The target is the DNA repair protein RecO from Bacillota, possibly a single domain of it: MFIESKGVVIRQTKYSESDRILTIFTKDKGKIQAIAKGARKPKSKLISSTETFCYSEFILYKGKSLYNINQGDVIDSFYSLREDIYKLSYATYILELVDSSLLDEEPNDILFELLVKTLKILSEAKGNYKKLLLAFQIKYISFIGYKPQLNQCVNCGNDLTNNIRFNIIQGGTVCENCFSNSTYEKDVKHTTVNNMRKLMYSKLDELKDIDIDKNEEQKIEEVIMMYITSHIEKKRFKSLEFIKTLEC

The starting design is a 70-residue minibinder: MKLTKEMKKILKEGAKEFKKVGKKKGFISEEDLQKVIKRVIKRLIESKEGSEEDREKRLELAIKLKEVFL

Predicted structure:
């Protein structure tokens, strides 16, 4: 009857004068829709646990169409994400990206842990958010089933040649013997692919030990975004476009 | 776009408002966020600092803030 699960609020909307409808990514039940009755009332015990980004232990009761939030014990609100327009924008994009790929009530524990860790690091960060975002994106696309092949030719399986491309449809690097001359292939340097491997396989806590110059970050971002948008239904992220506006 | 000094000042004022709310309440609600964003937008639109080009940049930033957060 009652279900306990950790969860992160990834979206909320007002529902009536006093209630909220939430989208929560839960560790045990995946993405769920829940109603937080009375959460908009000034003295509600549900105010903080039902805010976007908030990471809580929830006690839930499943109704006919929506879960009901019985209790939410805040683990970390990540409220400092809202104190900086850059952090807020990056966090918003991260939530939009996660939300876009989740099927209702399908758990993905590794993606859940990635999200929580990323929000924690971002909330504590004092700048240089791009490297964290790139690491999140390449891990994210990997954890939803589209891990790119970066170690060998994705087409023939042979070792990579001196000249290589990234093929966004096949999902990996291609040797020059397998070039297709399609718009879905982008010339890449081995240094760029090496940096992508570092971002994919390093723990988020280890990113401070990885140096990637700004030009390389831009090249990685371009490849990763083309790859992500080729494999998910959502093609535009206003939050990401806003980040790019601030960076120019 | 490249942020002008006035734009940076107004964004910094907004960040201070967020911090005050966070310290007072221990969290920042979606309603708190929207209220502060609306005030930042108002300041961007109403500021008379700089050239007409600077004012146009502030308007562009205000429109983008509204699209993303409101």
């Amino acid at each position: 009857m009652f279900i306990e699960s950790k969860g992160v609020v990834i979206r909320q909307t007002k529902y009536s004068e006093s209630d909220r409808i939430l989208t929560i990514f839960t560790k045990d039940k995946g993405k769920i829709q829940a109603i937080a009755k009375g959460a908009r009332k000034p003295k509600s015990k549900l105010i903080s646990s039902t805010e976007t980004f908030c990471y809580s232990e929830f006690i839930l009761y499943k109704g006919k169409s929506l879960y009901n939030i019985n209790q939410g014990d805040v683990i970390d609100s990540f409220y400092s994400l809202r104190e900086d327009i850059y952090k807020l924008s990056y966090a918003t994009y991260i939530l939009e990206l996660v939300d876009s790929s989740l099927l209702d009530e399908e758990p993905n524990d590794i993606l859940f842990e990635l999200l929580v860790k990323t929000l924690k690091i971002l909330s504590e960060a004092k700048g240089n958010y791009k490297k964290l975002l790139l690491a999140f994106q390449i891990k994210y696309i990997s954890f939803i089933g589209y891990k790119p092949q970066l170690n060998q030719c994705v087409n023939c399986g042979n070792d990579l040649t001196n000249n290589i491309r990234f093929n966004i449809i096949q999902g990996g690097t291609v040797c020059e013997n397998c070039f297709s001359n399609s718009t879905y292939e982008k010339d890449v340097k081995h240094t760029t692919v090496n940096n992508m491997r570092k971002l994919m396989y390093s723990k988020l806590d280890e990113l401070k030990d990885i140096d990637i110059d700004k030009n390389e970050e831009q090249k990685i971002e371009e490849v990763i975004m083309m790859y992500i948008t080729s494999h998910i239904e959502k093609k535009r992220f206003k939050s990401l476009e806003f980040i790019k506006t601030l960076e120019c | 776009m490249k942020l002008t000094k006035e734009m940076k000042k107004i964004l910094k004022e907004g960040a201070k408002e967020f911090k005050k709310v966070g310290k007072k309440k221990g969290f920042i609600s979606e309603e708190d966020l929207q209220k502060v964003i609306k005030r930042v937008i108002k300041r961007l639109i109403e500021s008379k600092e700089g050239s007409e080009e600077d004012r146009e940049k502030r308007l562009e930033l205000a429109i983008k803030l509204k699209e993303v957060f409101l």

The site on RecO is mostly helical. At its centre, Tyr79, Arg82, Glu83 and Asp84 lie beside the hydrophobic Ile85 and Leu88. One flank is a helix near the C-terminus carrying Lys238, Phe242, Thr245 and Leu246, and the other is a more polar region around Gln12, Arg40 and Glu51.

The binder has three helices. Helix 1 and the loop after it meet the centre of the site, the start of helix 2 reaches the polar flank, and helix 3 and the N-terminal tail lie against the target's C-terminal helix. All structures and binding effects here are computed predictions, and none was measured. Each step starts from the parent sequence, meaning the best design so far.

Step 1 is p.Ile28Arg, and predicted binding is about the same. Binder Ile28, in the loop after helix 1, rests against target Tyr79 and Arg82 and makes a backbone hydrogen bond to the latter. Arginine gives up Arg82 but gains a hydrogen bond to Tyr79 and a salt bridge to target Glu83. The new polar contacts seem only to offset what is lost, and Ile28 stays.

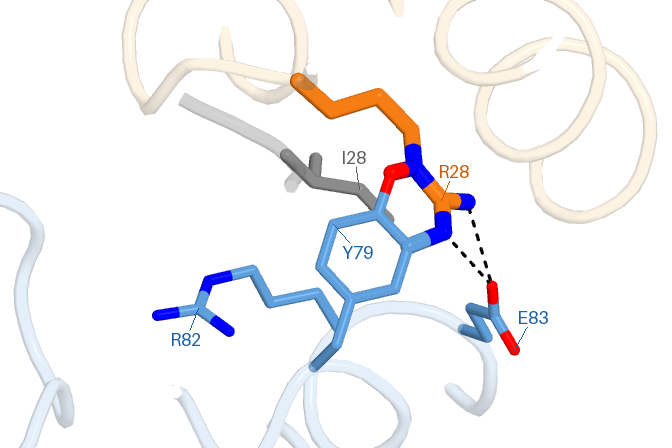
The p.Ile28Arg mutation, with the old side chain in gray, the new one in orange, and target Tyr79, Arg82 and Glu83 in blue. In every panel, a dashed line is a polar contact in that particular model; some don't hold up in repeat predictions, and the text doesn't count them.

Step 2, p.Phe69Leu, gives a poorer predicted binder. At the end of binder helix 3, the phenyl ring nestles among target Ile85, Leu88, Ser89 and Phe242. The leucine variant cannot be placed reliably on the target, so there are no new contacts to read. Leucine is hydrophobic too, which suggests that the size or flat shape of the ring matters.

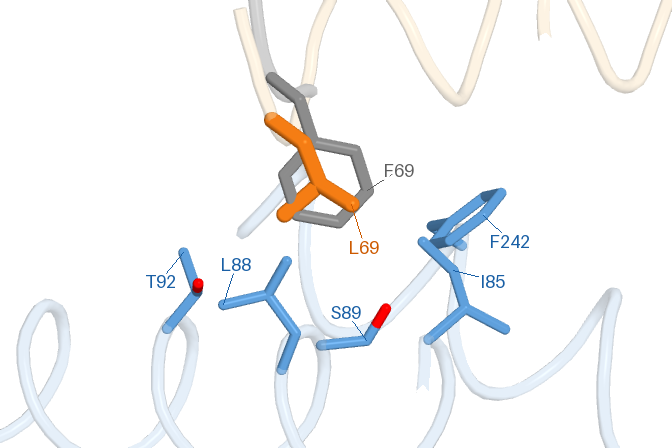
The p.Phe69Leu mutation among target Ile85, Leu88, Ser89, Thr92 and Phe242.

Step 3 combines p.Phe27Ser, p.Ile37Tyr and p.Phe69Leu, for a predicted loss. In the parent sequence, the loop residue Phe27 covers target Ile47 and Ser48, while Ile37 in helix 2 only grazes target Ile85. Again the modelled complex is too uncertain to interpret. Leu69 is unfavorable alone and could account for the result, so we learn little about the serine or the tyrosine.

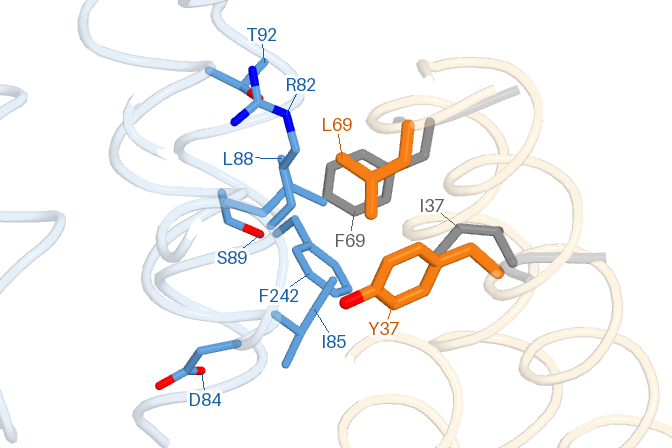
The p.Phe69Leu and p.Ile37Tyr mutations, with target residues including Arg82, Ile85, Leu88 and Phe242.

With p.Ala15Asn in step 4, the predicted gain is large. Binder Ala15, in helix 1, hardly reaches target Glu83. Asparagine lies against target Asp84, hydrogen bonds to it, and also bonds to the backbone of Ile85. An amide can both donate and accept hydrogen bonds, so it probably satisfies polar groups that a methyl cannot.

Nearby, binder Phe18 picks up target Ile85 and binder Leu33 picks up target Arg82, while binder Lys64 comes away from target Phe242. This design becomes the parent sequence.

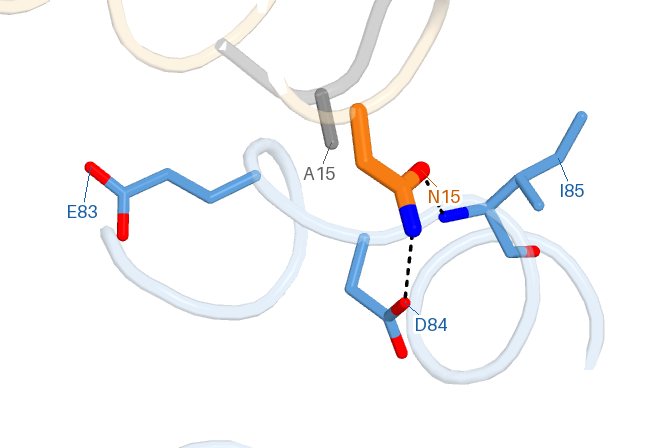
The p.Ala15Asn mutation beside target Glu83, Asp84 and Ile85.

Step 5 brings p.Leu3His, p.Phe18His and p.Leu65Glu, and the modelled interface deteriorates. Both histidines find hydrogen bonds to the target backbone, His3 in the tail at Leu246 and His18 in helix 1 at Arg82. However, binder positions 18 and 65 both lose target Ile85, and binder Asn15 loses its contacts with target Asp84. Glu65, in binder helix 3, also puts a carboxylate against target Phe242. Replacing hydrophobic cover with polar groups is a plausible cost, though no one mutation can be blamed.

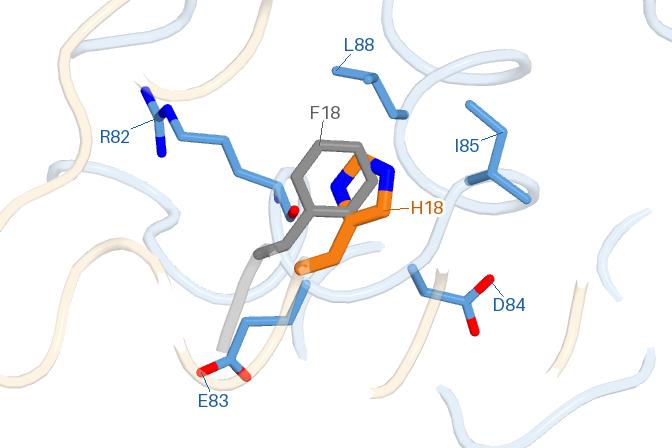
The p.Phe18His mutation with target Arg82, Glu83, Asp84, Ile85 and Leu88.

In step 6, p.Phe27Ile scores level with the parent sequence. Either side chain at this loop position leans on target Ile47. That contact apparently needs no aromatic ring, but without a gain Phe27 is retained.

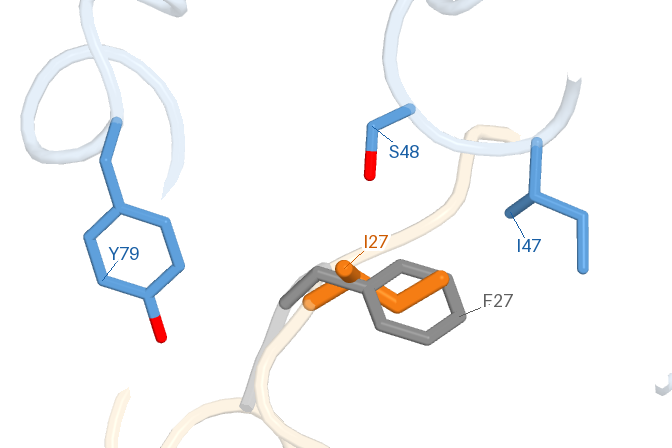
The p.Phe27Ile mutation near target Ile47, Ser48 and Tyr79.

Step 7 is p.Ser29Thr, and its predicted effect is neutral. Binder Ser29, just before helix 2, skims target Glu51, and threonine makes fuller contact with its extra methyl. A backbone hydrogen bond also appears from binder Gly22 to target Tyr79. These additions seem to count for little, and the mutation is not kept.

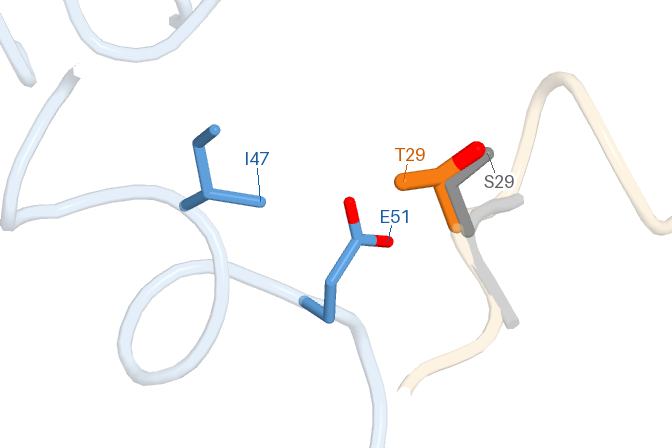
The p.Ser29Thr mutation next to target Ile47 and Glu51.

Step 8, p.Leu3Met, leaves predicted binding essentially unchanged. Leucine in the binder's tail touches target Leu246, and the longer methionine reaches Thr245 as well. Extra contact from a flexible side chain at the rim may be worth little, and the parent sequence stands.

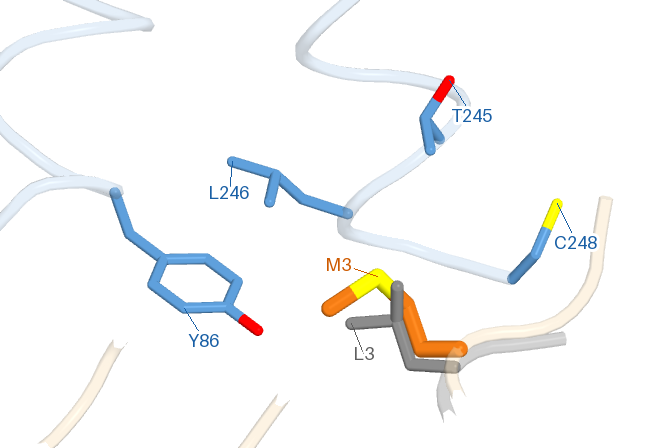
The p.Leu3Met mutation with target Tyr86, Thr245, Leu246 and Cys248.

Step 9 makes p.Phe18Leu, p.Ile28Val and p.Glu30Gln together, with no clear predicted gain or loss. The smaller Leu18 keeps target Glu83 but loses Ile85. Val28 loses target Tyr79 but holds Arg82, adding a backbone hydrogen bond. At the start of helix 2, Gln30 removes a negative charge close to target Glu51, but forfeits hydrogen bonds to target Gln12 and Thr52. Elsewhere, binder Leu11 and Ile37 settle against target Tyr86 and Ile85, respectively. The changes may roughly cancel, and none is carried forward.

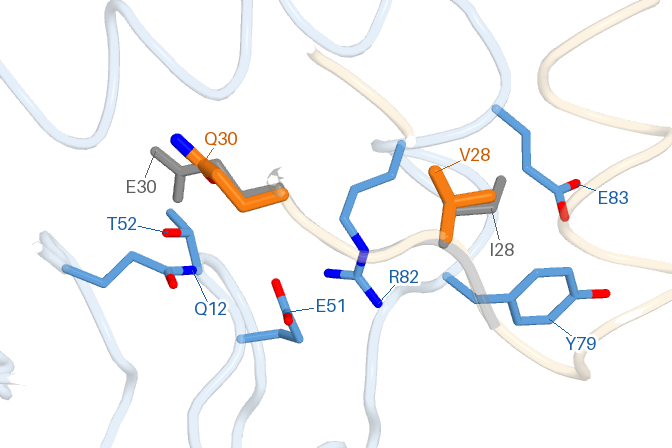
The p.Glu30Gln and p.Ile28Val mutations, with target residues including Gln12, Glu51, Thr52, Tyr79 and Arg82.

In step 10, p.Phe18Tyr yields a far poorer predicted binder. Tyrosine keeps the ring's contacts with target Glu83 and Ile85 and adds Arg82, but its hydroxyl finds no hydrogen bond on the target. Binder Asn15 also loses its hydrogen bond to target Asp84. The hydroxyl may be crowded or buried without a partner, although the contacts alone do not explain so large a drop.

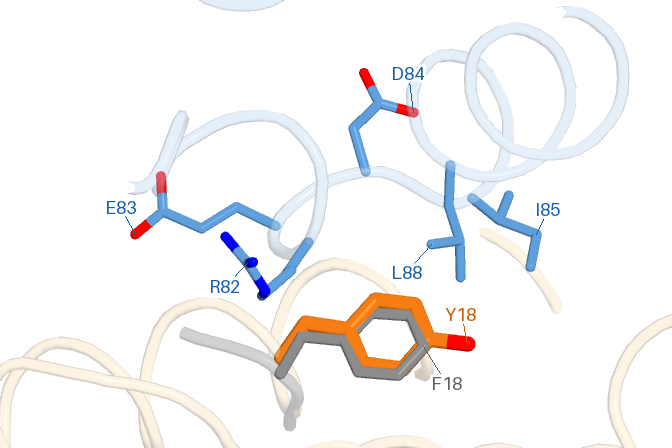
The p.Phe18Tyr mutation alongside target Arg82, Glu83, Asp84, Ile85 and Leu88.

Step 11 is p.Leu3Ile, which scores about even with the parent sequence. Like methionine, isoleucine adds target Thr245 to the existing Leu246 contact, while binder Phe69 slips off target Phe242. The tail seems indifferent among these hydrophobic side chains, and Leu3 remains.

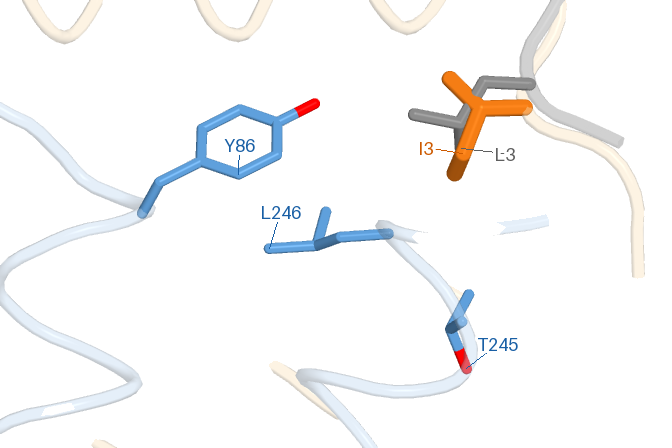
The p.Leu3Ile mutation near target Tyr86, Thr245 and Leu246.

Step 12 joins p.Phe18Leu, p.Lys19Arg and p.Glu30Gln, and the predicted effect is negligible. Leu18 again lets go of target Ile85, and binder Leu11 and Ile37 gain the same contacts as in step 9. Arg19 in helix 1 lies on target Glu83 just as lysine does. Gln30 this time keeps the hydrogen bond to target Gln12, though not the one to Thr52.

The bond from binder Asn15 to target Asp84 disappears here without a net penalty, so its loss is unlikely to be the whole explanation for step 10. The parent sequence is unchanged.

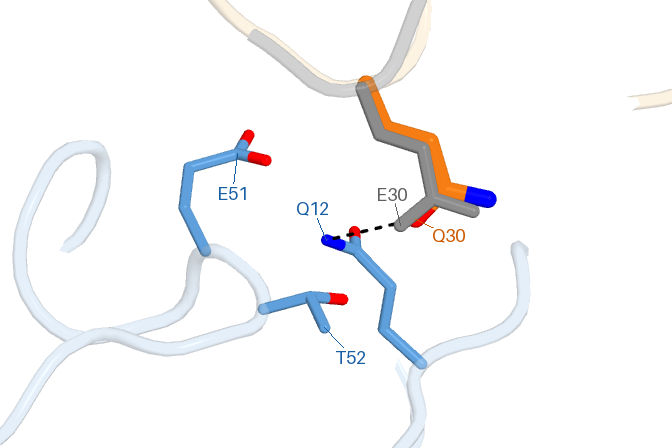
The p.Glu30Gln mutation with target Gln12, Glu51 and Thr52.

For p.Phe69His, in step 13, the predicted effect is negative. Histidine stays against target Leu88 and hydrogen bonds to Ser89, but no longer touches Phe242. A polar bond apparently cannot make up for a smaller, less hydrophobic ring. Taken with the leucine result, this suggests that the pocket favors both bulk and hydrophobicity.

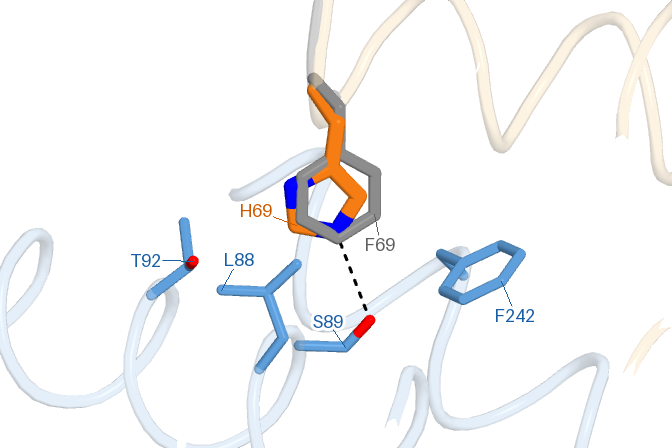
The p.Phe69His mutation among target Leu88, Ser89, Thr92 and Phe242.

Step 14 changes the loop with p.Phe27Met, p.Ile28Trp and p.Ser29Lys, and the design scores far below the parent sequence. Met27 still meets target Ile47, Trp28 still meets target Tyr79 and Arg82, and Lys29 lies on Ile47 where serine brushed target Glu51. These contacts do not explain the loss. A bulky tryptophan might strain the short loop, but it is not tested alone.

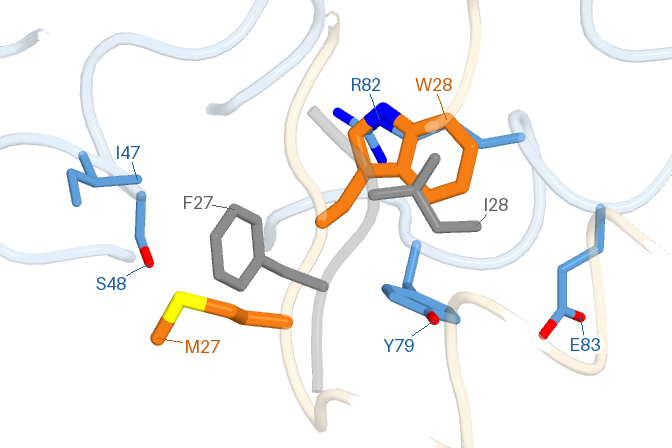
The p.Ile28Trp and p.Phe27Met mutations with target Ile47, Ser48, Tyr79, Arg82 and Glu83.

Step 15 combines p.Leu3Met, p.Phe18Leu and p.Lys64Met, and the modelled interface improves. In binder helix 3, Lys64 offers a hydrogen bond to target Thr245, whereas methionine lies across both Thr245 and Phe242. Met3 spans target Thr245 and Leu246. Leu18 keeps only target Glu83, but the contacts of binder Leu11 with target Tyr86 and binder Ile37 with target Ile85 appear again. Binder Ile28 also gains target Glu83, while binder Asn15 loses its hydrogen bond to target Asp84.

It is tempting to credit Met64, since Met3 alone and the earlier Leu18 combinations are neutral, but the three may depend on one another. All three enter the parent sequence.

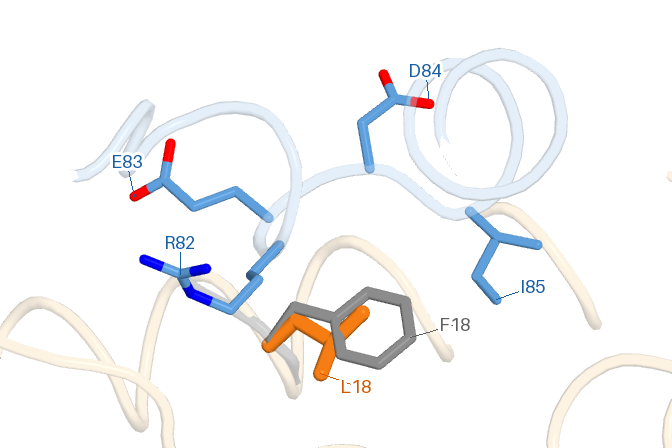
The p.Phe18Leu mutation beside target Arg82, Glu83, Asp84 and Ile85.

Step 16 brings p.Gly22Ile, p.Lys23Gly and p.Glu67Leu, for a large predicted loss. Binder Gly22 in helix 1 makes a backbone hydrogen bond to target Tyr79. Isoleucine replaces this with side-chain contacts to Tyr79, Arg82 and Glu83, and seems to displace binder Ile28, which loses Tyr79 and Glu83. Gly23 gives up only a glancing contact with Tyr79, but glycine may weaken the helix. In helix 3, Leu67 still touches target Lys238 but cannot form the glutamate's salt bridge. Any of these could contribute, and the set is dropped.

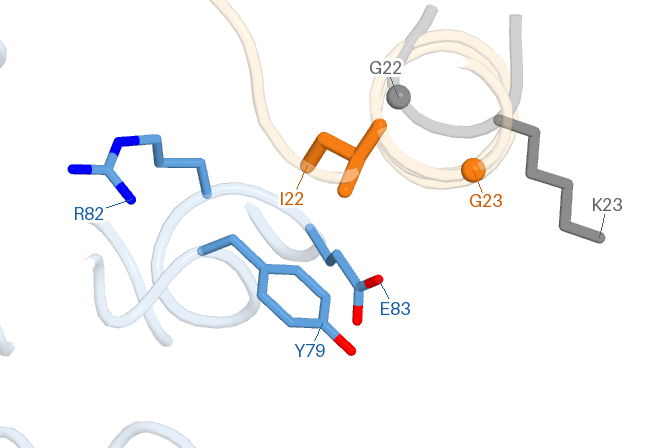
The p.Gly22Ile and p.Lys23Gly mutations near target Tyr79, Arg82 and Glu83.

In step 17, p.Leu61Met gives a comparable predicted binder. Both side chains reach from helix 3 to target Phe242, while binder Met3 loses touch with target Thr245. It looks like an even hydrophobic exchange, and Leu61 stays.

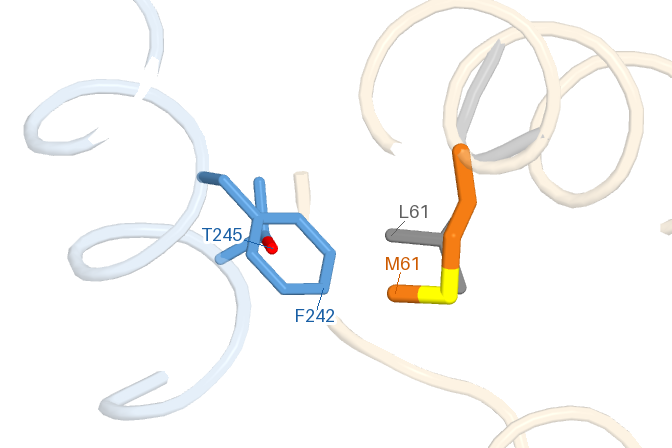
The p.Leu61Met mutation next to target Phe242 and Thr245.

The best design overall comes from step 15 and carries p.Leu3Met, p.Ala15Asn, p.Phe18Leu and p.Lys64Met. It is a far better predicted binder than the start, and its interface is modelled with confidence.

Its sequence is: MKMTKEMKKILKEGNKELKKVGKKKGFISEEDLQKVIKRVIKRLIESKEGSEEDREKRLELAIMLKEVFL

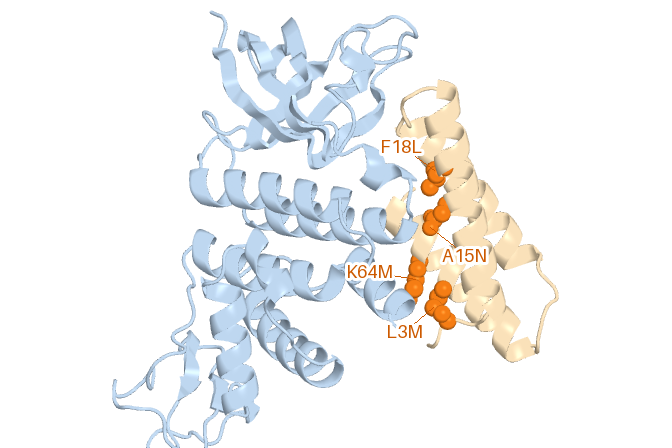
The whole final complex, with the target in pale blue, the binder in pale orange, and side chains that differ from the start as orange spheres.

Against this site, the predictions favor a well-placed polar anchor with hydrophobic packing around it. The clearest gain comes from asparagine at binder position 15, which sits on target Asp84 and hydrogen bonds to the Ile85 backbone. They favor phenylalanine at binder position 69, against target Leu88, Ser89 and Phe242, and nonpolar side chains at binder positions 3, 61, 64 and 65, along target Phe242, Thr245 and Leu246. Binder position 18 accepts leucine or phenylalanine, and position 27 isoleucine or phenylalanine. The best design also keeps Gly22 and Ile28 beside target Tyr79, along with salt bridges from its Glu31 to target Arg20 and Arg40 and from its Glu67 to target Lys238, though neither glutamate is tested alone.

The predictions disfavor tyrosine at binder position 18 and leucine or histidine at 69. On the weaker evidence of combined mutations, they also argue against histidine at 18, a charge at 65, bulk at 22 or tryptophan at 28, and glycine at 23. An added hydrogen bond brings no predicted gain here when it comes at the expense of hydrophobic packing in the centre of the site.